Nanobody variants against a Streptomyces anti-sigma-factor antagonist

The surface this nanobody covers on a Streptomyces anti-sigma-factor antagonist is built from helices and their adjoining loops. It mixes nonpolar side chains with charged residues and exposed backbone.

Target sequence: MLTESGGSIEIVAHEHALVIVLSGSFDFSDRNDLDPVWEEAARRQTRAVVVDLAAVDFGDSTLLNWLIAGLRLQQRLERVFVLAGPFHEAVDRLFTVTGLDRAITRTPTRQDALDLSKPTP

Starting nanobody: EVQLVESGGGLVQAGGSLRLSCAASGFTFFNAVMGWYRQAPGKQRVVVASILDSTYTYYPDSVKGRFTISRDNAKNTVYLQMNSLKPEDTAVYYCAKVEYNSSSPFHWGQGTQVTVSS

Modelled complex:
Amino acid sequence: MLTESGGSIEIVAHEHALVIVLSGSFDFSDRNDLDPVWEEAARRQTRAVVVDLAAVDFGDSTLLNWLIAGLRLQQRLERVFVLAGPFHEAVDRLFTVTGLDRAITRTPTRQDALDLSKPTP
Amino acid sequence: EVQLVESGGGLVQAGGSLRLSCAASGFTFFNAVMGWYRQAPGKQRVVVASILDSTYTYYPDSVKGRFTISRDNAKNTVYLQMNSLKPEDTAVYYCAKVEYNSSSPFHWGQGTQVTVSS
């Protein structure tokens, strides 16, 4: 779906994960498009949630707050929660200065995140 | 134009406290990621606190439990309460606004000197 700022949100079900693909810019005007995504993810039967940020530009704190809310929700539901890149240097810096790099698992690609989502035999 | 004006720095004895203030203008404050950074002589500028909103703050281990960042969105002001100060905390302290989509990743204030004597 297209958001107020013209970005996009896509939810894709995989065998062991729900993948949320964000594309474009997200800011405060998009909060009404972003918040329902966590309600939908909570209703889905999955062991993992992956947020693909490879095509995302941050506009303000909105997306970061959304990711923190997502982390707290998936922790409460005892689900694997992973962010998928690649990540631009500016995004890496943003995560370092906010401490999110220590709080949320990140992988270089969506496939790496999906590999982490698989159950251990 | 983004402006960040720090105040509250000075000389204090080890074990003492200081409260820094940063008055901000020229941008939408409530949804900005704000922080405090410090730079000791000959060292890189490093984060000592950051704040997204009143519910999420970050501190590196070196200051955790001693420093507290807060914000007052009605006054467009960020604060840093520094307790149990050590000589190692001696530095210039900068208020910072995180910049997105910019060649410069931060907008910095002018800085305020904090000197902790032993």
């Amino acid at each position: 779906m297209l958001t107020e700022s013209g970005g996009s949100i896509e939810i894709v079900a995989h065998e062991h994960a729900l993948v949320i693909v964000l594309s474009g810019s997200f800011d405060f005007s998009d909060r009404n498009d972003l918040d329902p995504v966590w309600e939908e993810a909570a209703r889905r039967q999955t062991r993992a949630v992956v947020v693909d940020l490879a095509a995302v530009d941050f506009g303000d704190s909105t997306l970061l707050n959304w990711l923190i809310a997502g982390l707290r929700l998936q922790q409460r539901l005892e689900r694997v929660f992973v962010l998928a890149g690649p990540f631009h240097e500016a995004v890496d810096r943003l995560f370092t200065v906010t401490g999110l790099d220590r709080a949320i698992t990140r992988t270089p690609t969506r496939q790496d995140a999906l590999d982490l989502s698989k159950p251990t035999p | 134009e983004v402006q960040l004006v720090e105040s509250g720095g000075g000389l204090v004895q080890a074990g003492g406290s200081l409260r820094l203030s940063c008055a901000a203008s020229g941008f939408t404050f409530f949804n900005a990621v704000m922080g405090w950074y410090r730079q000791a002589p000959g060292k890189q500028r490093v984060v000592v606190a950051s704040i997204l909103d009143s519910t999420y703050t970050y501190y590196p281990d070196s200051v955790k439990g001693r420093f507290t960042i807060s914000r007052d969105n009605a006054k467009n002001t960020v604060y840093l309460q520094m307790n149990s100060l050590k000589p190692e905390d001696t530095a210039v302290y900068y208020c910072a606004k995180v910049e997105y989509n910019s060649s410069s990743p931060f907008h910095w204030g002018q800085g305020t000197q904090v000197t902790v004597s032993s």

All structures here, and all shifts in binding, come from computation rather than measurement. Numbering runs sequentially along each chain, not by an antibody scheme.

At the start, the binder's first binding loop, CDR1, sits by target F28, D60 and S61. CDR2 reaches from target L64 and I68 to V97 and T98, while CDR3 meets the target's F58–D60 loop, R93 and L94. Each candidate is built on, and compared with, the best design so far, called the template.

1. Problem: What does Y56H do in the binder's CDR2? Solution: It comes out far behind in the prediction. The tyrosine rests against target I68 and L100 and hydrogen-bonds to the backbone of T98, whereas the histidine candidate cannot be placed reliably. The smaller ring probably cannot span those sites.

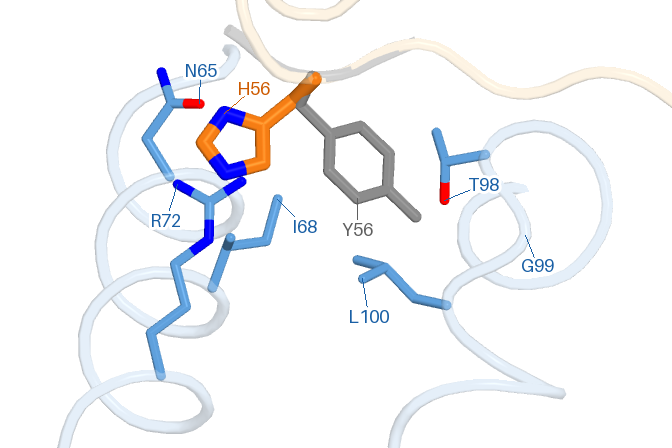
Y56H laid onto the template's pose, with the old side chain gray, the new one orange and target residues, including I68, T98 and L100, blue. In every panel, a dashed line is a polar contact in that particular model; a bond that most other predictions lack is treated as absent in the text.

2. Problem: How do Y100F and S104L fare together in CDR3? Solution: The pair is predicted to bind more tightly and becomes the template. Binder F100 gives up tyrosine's hydrogen bond to the target D60 backbone, keeps its contacts with F58, G59, D60 and L94, and adds S61 and L64. Binder position 104 has no lasting contact either way. The contacts suggest that a nonpolar ring suits this patch, though neither change is tested alone.

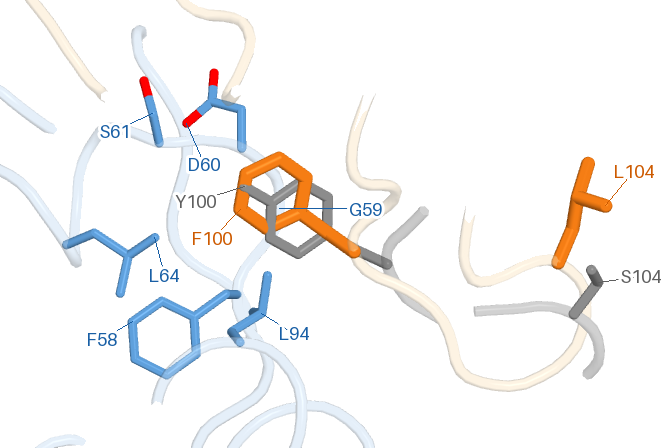
Y100F and S104L, with target F58, G59, D60, S61, L64 and L94.

3. Problem: What happens with N101G in CDR3? Solution: Predicted binding weakens, so the asparagine stays. It has no stable target contact in this template, and glycine only grazes target F58. The contacts do not explain the loss, although glycine may loosen the loop.

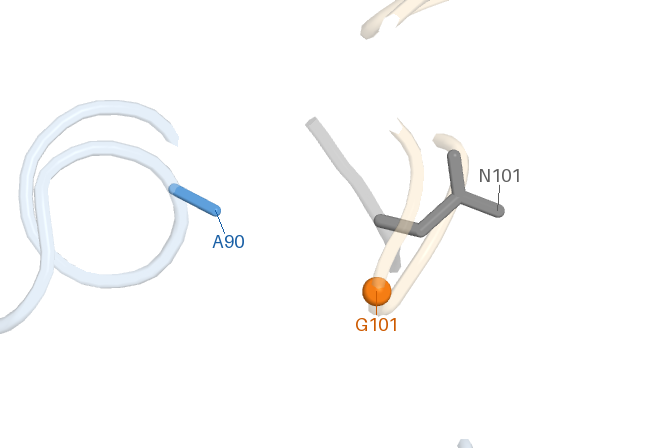
N101G, shown with target A90.

4. Problem: Where does D53S in CDR2, combined with F100K in CDR3, land? Solution: Far behind the template in the prediction. Binder position 53 just brushes target N65 before and after. Lysine keeps only target F58 from the ring's contacts. Binder V33 and V98 now meet target L94, and binder E99 gains a backbone hydrogen bond with target R93. A charge in a largely nonpolar patch is a plausible cost, but the pairing leaves that open.

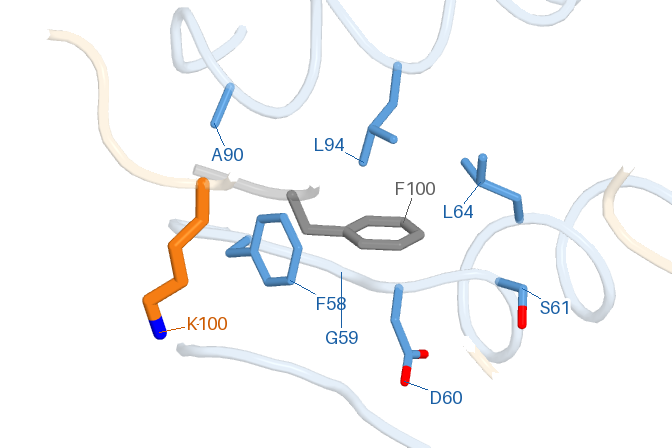
F100K among target residues including F58, L64 and L94.

5. Problem: How does Y58Q in CDR2 compare? Solution: This candidate is predicted to bind much more weakly. Glutamine still lies against target T98 and G99, but nearby binder Y56 loses its hydrogen bond to the T98 backbone. The broad tyrosine ring may seat this part of CDR2 in a way that a flexible chain cannot.

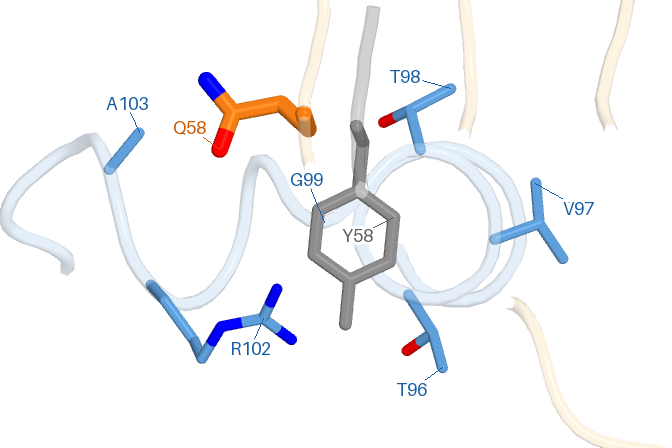
Y58Q beside target V97, T98, G99 and R102.

6. Problem: What is the effect of F100S in CDR3? Solution: It comes out behind in the prediction. Serine touches target F58, G59 and L94 and hydrogen-bonds to the G59 backbone, but lets go of D60, S61 and L64. Elsewhere, binder L52 gains target N65 and binder P105 leaves target R93. The new polar bond apparently does not make up for the missing ring.

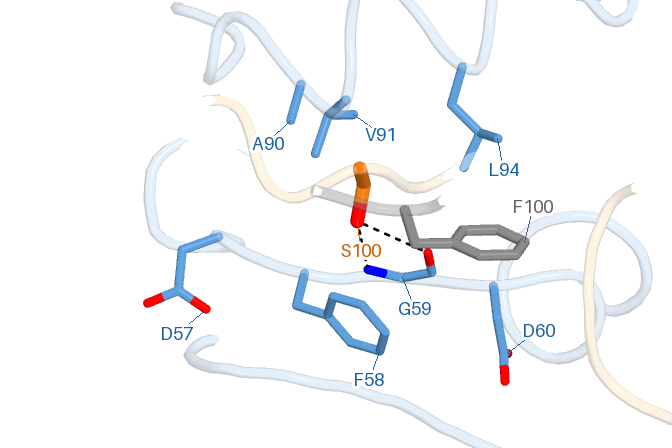
F100S with nearby target residues, including F58, G59 and L94.

7. Problem: What follows from S50Y in CDR2 plus N101V in CDR3? Solution: Predicted binding is far weaker, and no dependable placement on the target emerges. In the template, binder S50 hydrogen-bonds to the backbone of target V97, while binder N101 has no settled contact. A bulky tyrosine may crowd that close approach, though the valine could also contribute.

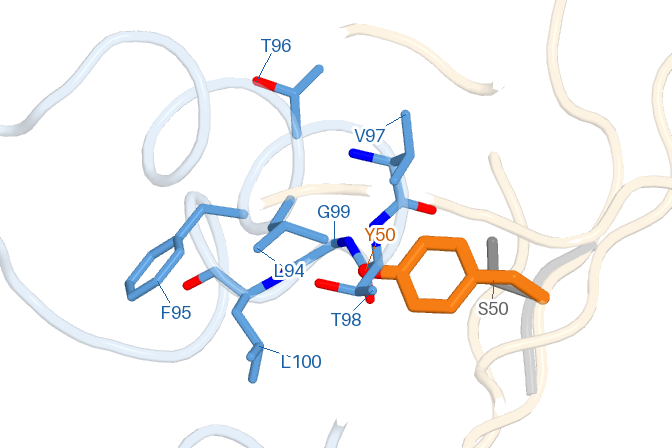
S50Y laid onto the template's pose, near target T96, V97 and T98.

8. Problem: How does the binder respond to N31Y in CDR1? Solution: It is predicted to bind more weakly. Asparagine's hydrogen bond to target D60 gives way to packing against target F28 and D60, while backbone bonding with S61 persists. Binder F30 loses its own contact with target F28, so the new ring may simply displace a neighbor at the price of a polar bond.

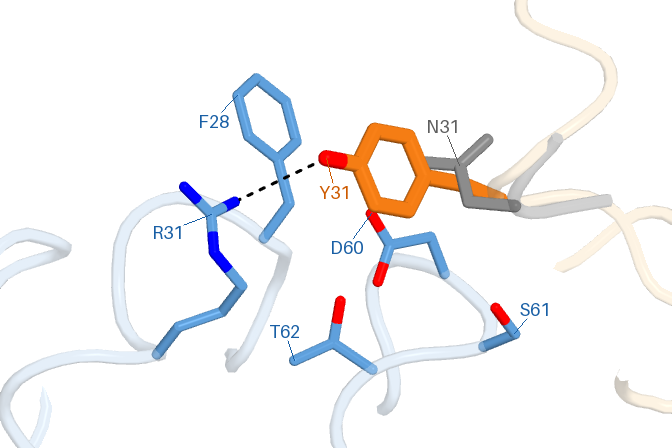
N31Y near target F28, D60 and S61.

9. Problem: What does Y58H do in CDR2? Solution: The prediction puts it far behind. Histidine keeps the contacts with target T98 and G99, and binder P105, over in CDR3, parts from target R93. That hardly explains so large a drop, but together with Y58Q it suggests that tyrosine's size or chemistry matters here.

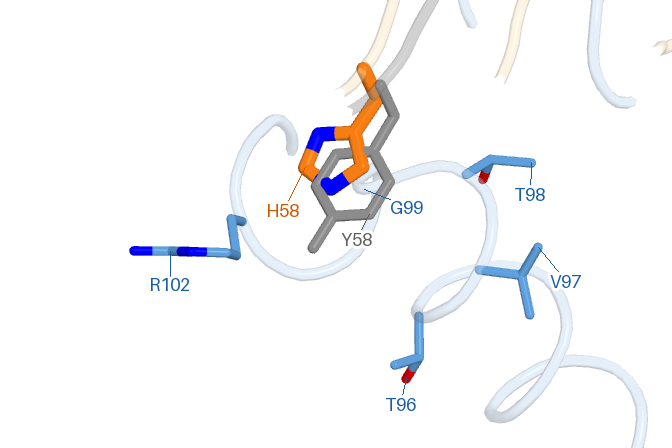
Y58H alongside target T98, G99 and R102.

10. Problem: How does T55G in CDR2 fare? Solution: It comes out ahead in the prediction and is carried forward. Threonine's backbone hydrogen bond with target R72 disappears, and glycine makes no lasting contact. Around it, however, binder D53 bonds to target S61, binder S54 bonds to target N65, and binder S50 settles against target V97. In CDR1, F30 leaves target F28 and N31 loses its bonds to target D60 and S61. Glycine's backbone freedom may let CDR2 fit the helices more closely.

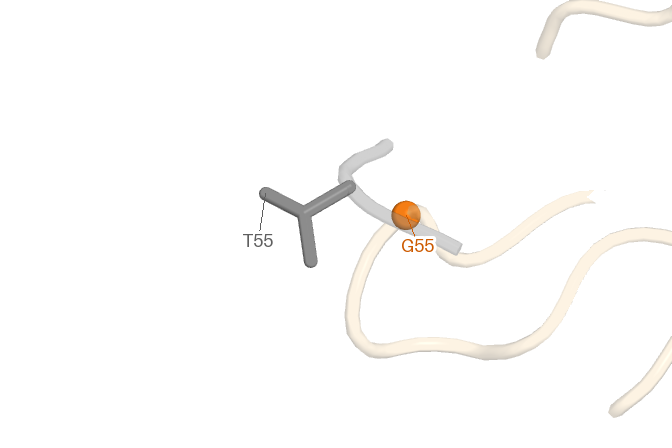
T55G, with the old binder laid onto the new pose.

11. Problem: What comes of pairing S54T and Y56H in CDR2? Solution: Binding is predicted to be much weaker. Threonine keeps the hydrogen bond to target N65 and adds packing there. Histidine still meets target I68 but misses the T98 backbone, and binder S50 stops packing against target V97. Since Y56H alone also falls far behind, it is the likelier cause.

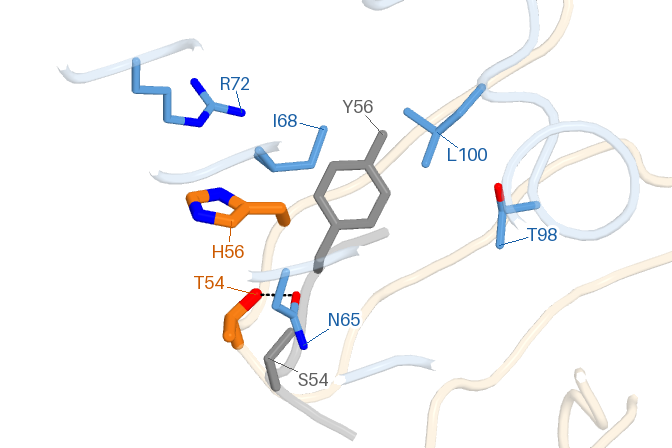
S54T and Y56H, with target N65, I68 and T98.

12. Problem: How do N101G and S102Y perform together in CDR3? Solution: The candidate is predicted to bind more tightly and takes over as the template. Where serine only skims target A90 and R93, tyrosine hydrogen-bonds to target D57 and the V56 backbone and lies against H88 and A90. Glycine makes only glancing contact with target A90 and R93. N101G alone trails an earlier template, so the tyrosine probably drives the gain, perhaps helped by its flexible neighbor.

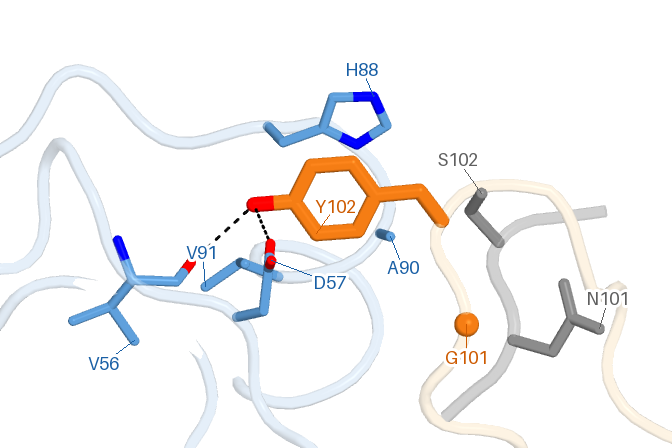
N101G and S102Y, with target V56, D57, H88 and A90.

13. Problem: What does L104Y do in CDR3? Solution: It comes out about level in the prediction, and leucine stays. Both residues make a backbone hydrogen bond with target R93, an interaction that presumably depends little on which of these side chains is present.

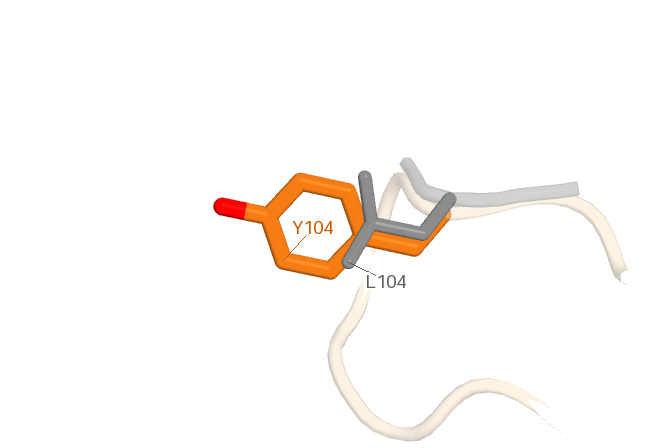
L104Y, with no target residue close enough to draw.

14. Problem: Where do Y56Q in CDR2 and F100A in CDR3 leave the binder? Solution: Far behind in the prediction, with no trustworthy bound arrangement. The candidate removes both the ring spanning target I68 and T98 and the ring covering target F58 through S61, L64 and L94. Both losses probably hurt, but their shares cannot be separated.

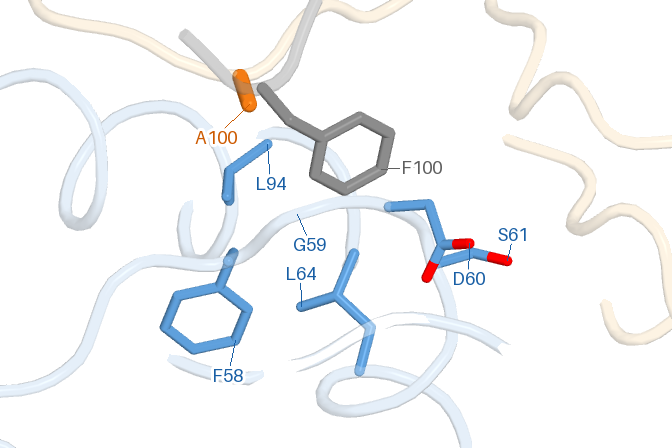
F100A laid onto the template's pose, with target F58, L64 and L94.

15. Problem: What is the result of E99Y in CDR3? Solution: Predicted binding drops sharply. Either side chain scarcely reaches target L94, yet binder Y102 loses its bond to the target V56 backbone, and binder L104 loses its bond with target R93. The effect looks indirect, as though the change disturbs the loop's shape.

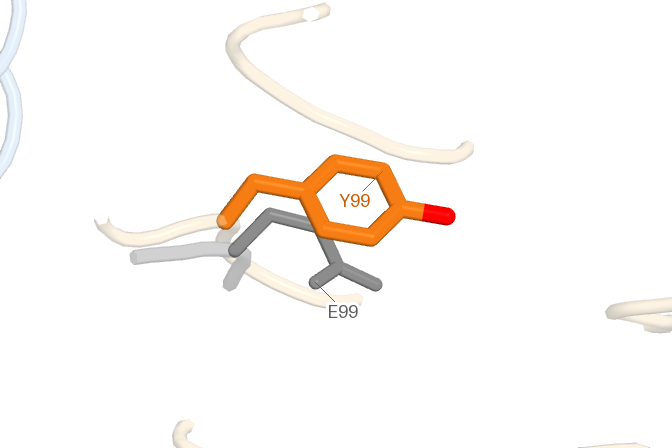
E99Y, with no target residue near enough to appear.

16. Problem: How does F106L in CDR3 compare? Solution: It falls behind in the prediction. Phenylalanine leans on target R93 and V97, whereas leucine holds no steady contact, and binder Y102 also slips off target A90. Leucine is nonpolar too, but seems to lack the necessary reach.

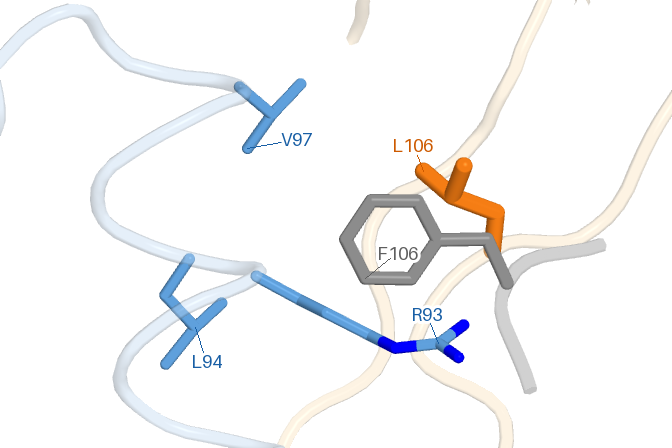
F106L beside target R93, L94 and V97.

17. Problem: What happens with D53N in CDR2 and Y102S in CDR3? Solution: The pair is predicted to bind far more weakly. Asparagine keeps the hydrogen bond to target N65 but not to S61. Serine forfeits the tyrosine's contacts and merely brushes target F58. Binder F100 loses target D60, S61 and L64, although CDR1 regains contact with target F28 and S61. Losing the tyrosine plausibly matters, but D53N may share the cost.

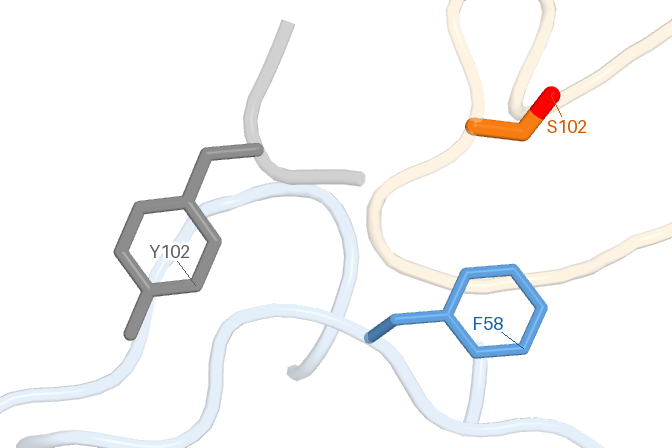
Y102S near target F58, with the old binder laid onto the new pose.

The best design overall is candidate 12, which carries T55G, Y100F, N101G, S102Y and S104L. It comes out far ahead of the start in the prediction, and its interface is modelled with confidence.

Final nanobody: EVQLVESGGGLVQAGGSLRLSCAASGFTFFNAVMGWYRQAPGKQRVVVASILDSGYTYYPDSVKGRFTISRDNAKNTVYLQMNSLKPEDTAVYYCAKVEFGYSLPFHWGQGTQVTVSS

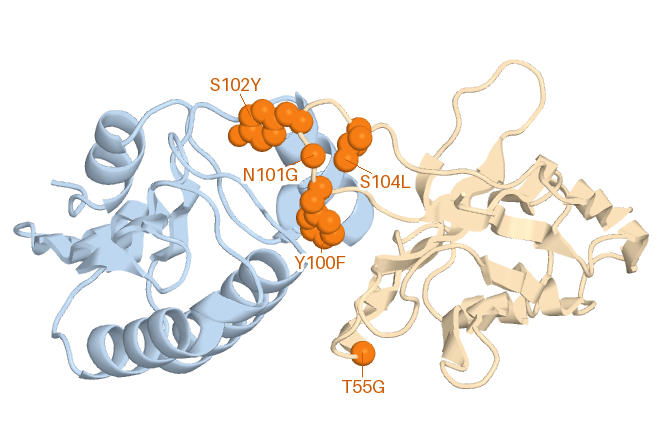
The whole final complex, with the target pale blue, the binder pale orange and side chains that differ from the start as orange spheres.

Against this target, the predictions favor well-placed aromatic rings. In CDR2, binder Y56 bridges target I68 and the T98 backbone, and binder Y58 covers target T98 and G99. In CDR3, they favor phenylalanine at 100 for the target's F58, L64 and L94 patch, tyrosine at 102 to bond with target V56 and D57, and phenylalanine at 106 to reach target R93 and V97.

Small polar residues complete the modelled fit: binder S50 at the target V97 backbone, and binder D53 and S54 along the target's S61–N65 stretch, with glycine preferred at binder position 55. The framework contributes too, setting Y37 and V47 against target V97 and pairing its D61 with target R102 in a salt bridge. Binder position 104 accepts either leucine or tyrosine.

The predictions argue against swapping the key rings for smaller or charged side chains, but also against adding rings indiscriminately. Tyrosine falls behind at binder positions 31 and 99, and at 50 as part of a pair. They favor keeping binder E99, which hardly meets the target but may hold its neighbors in place.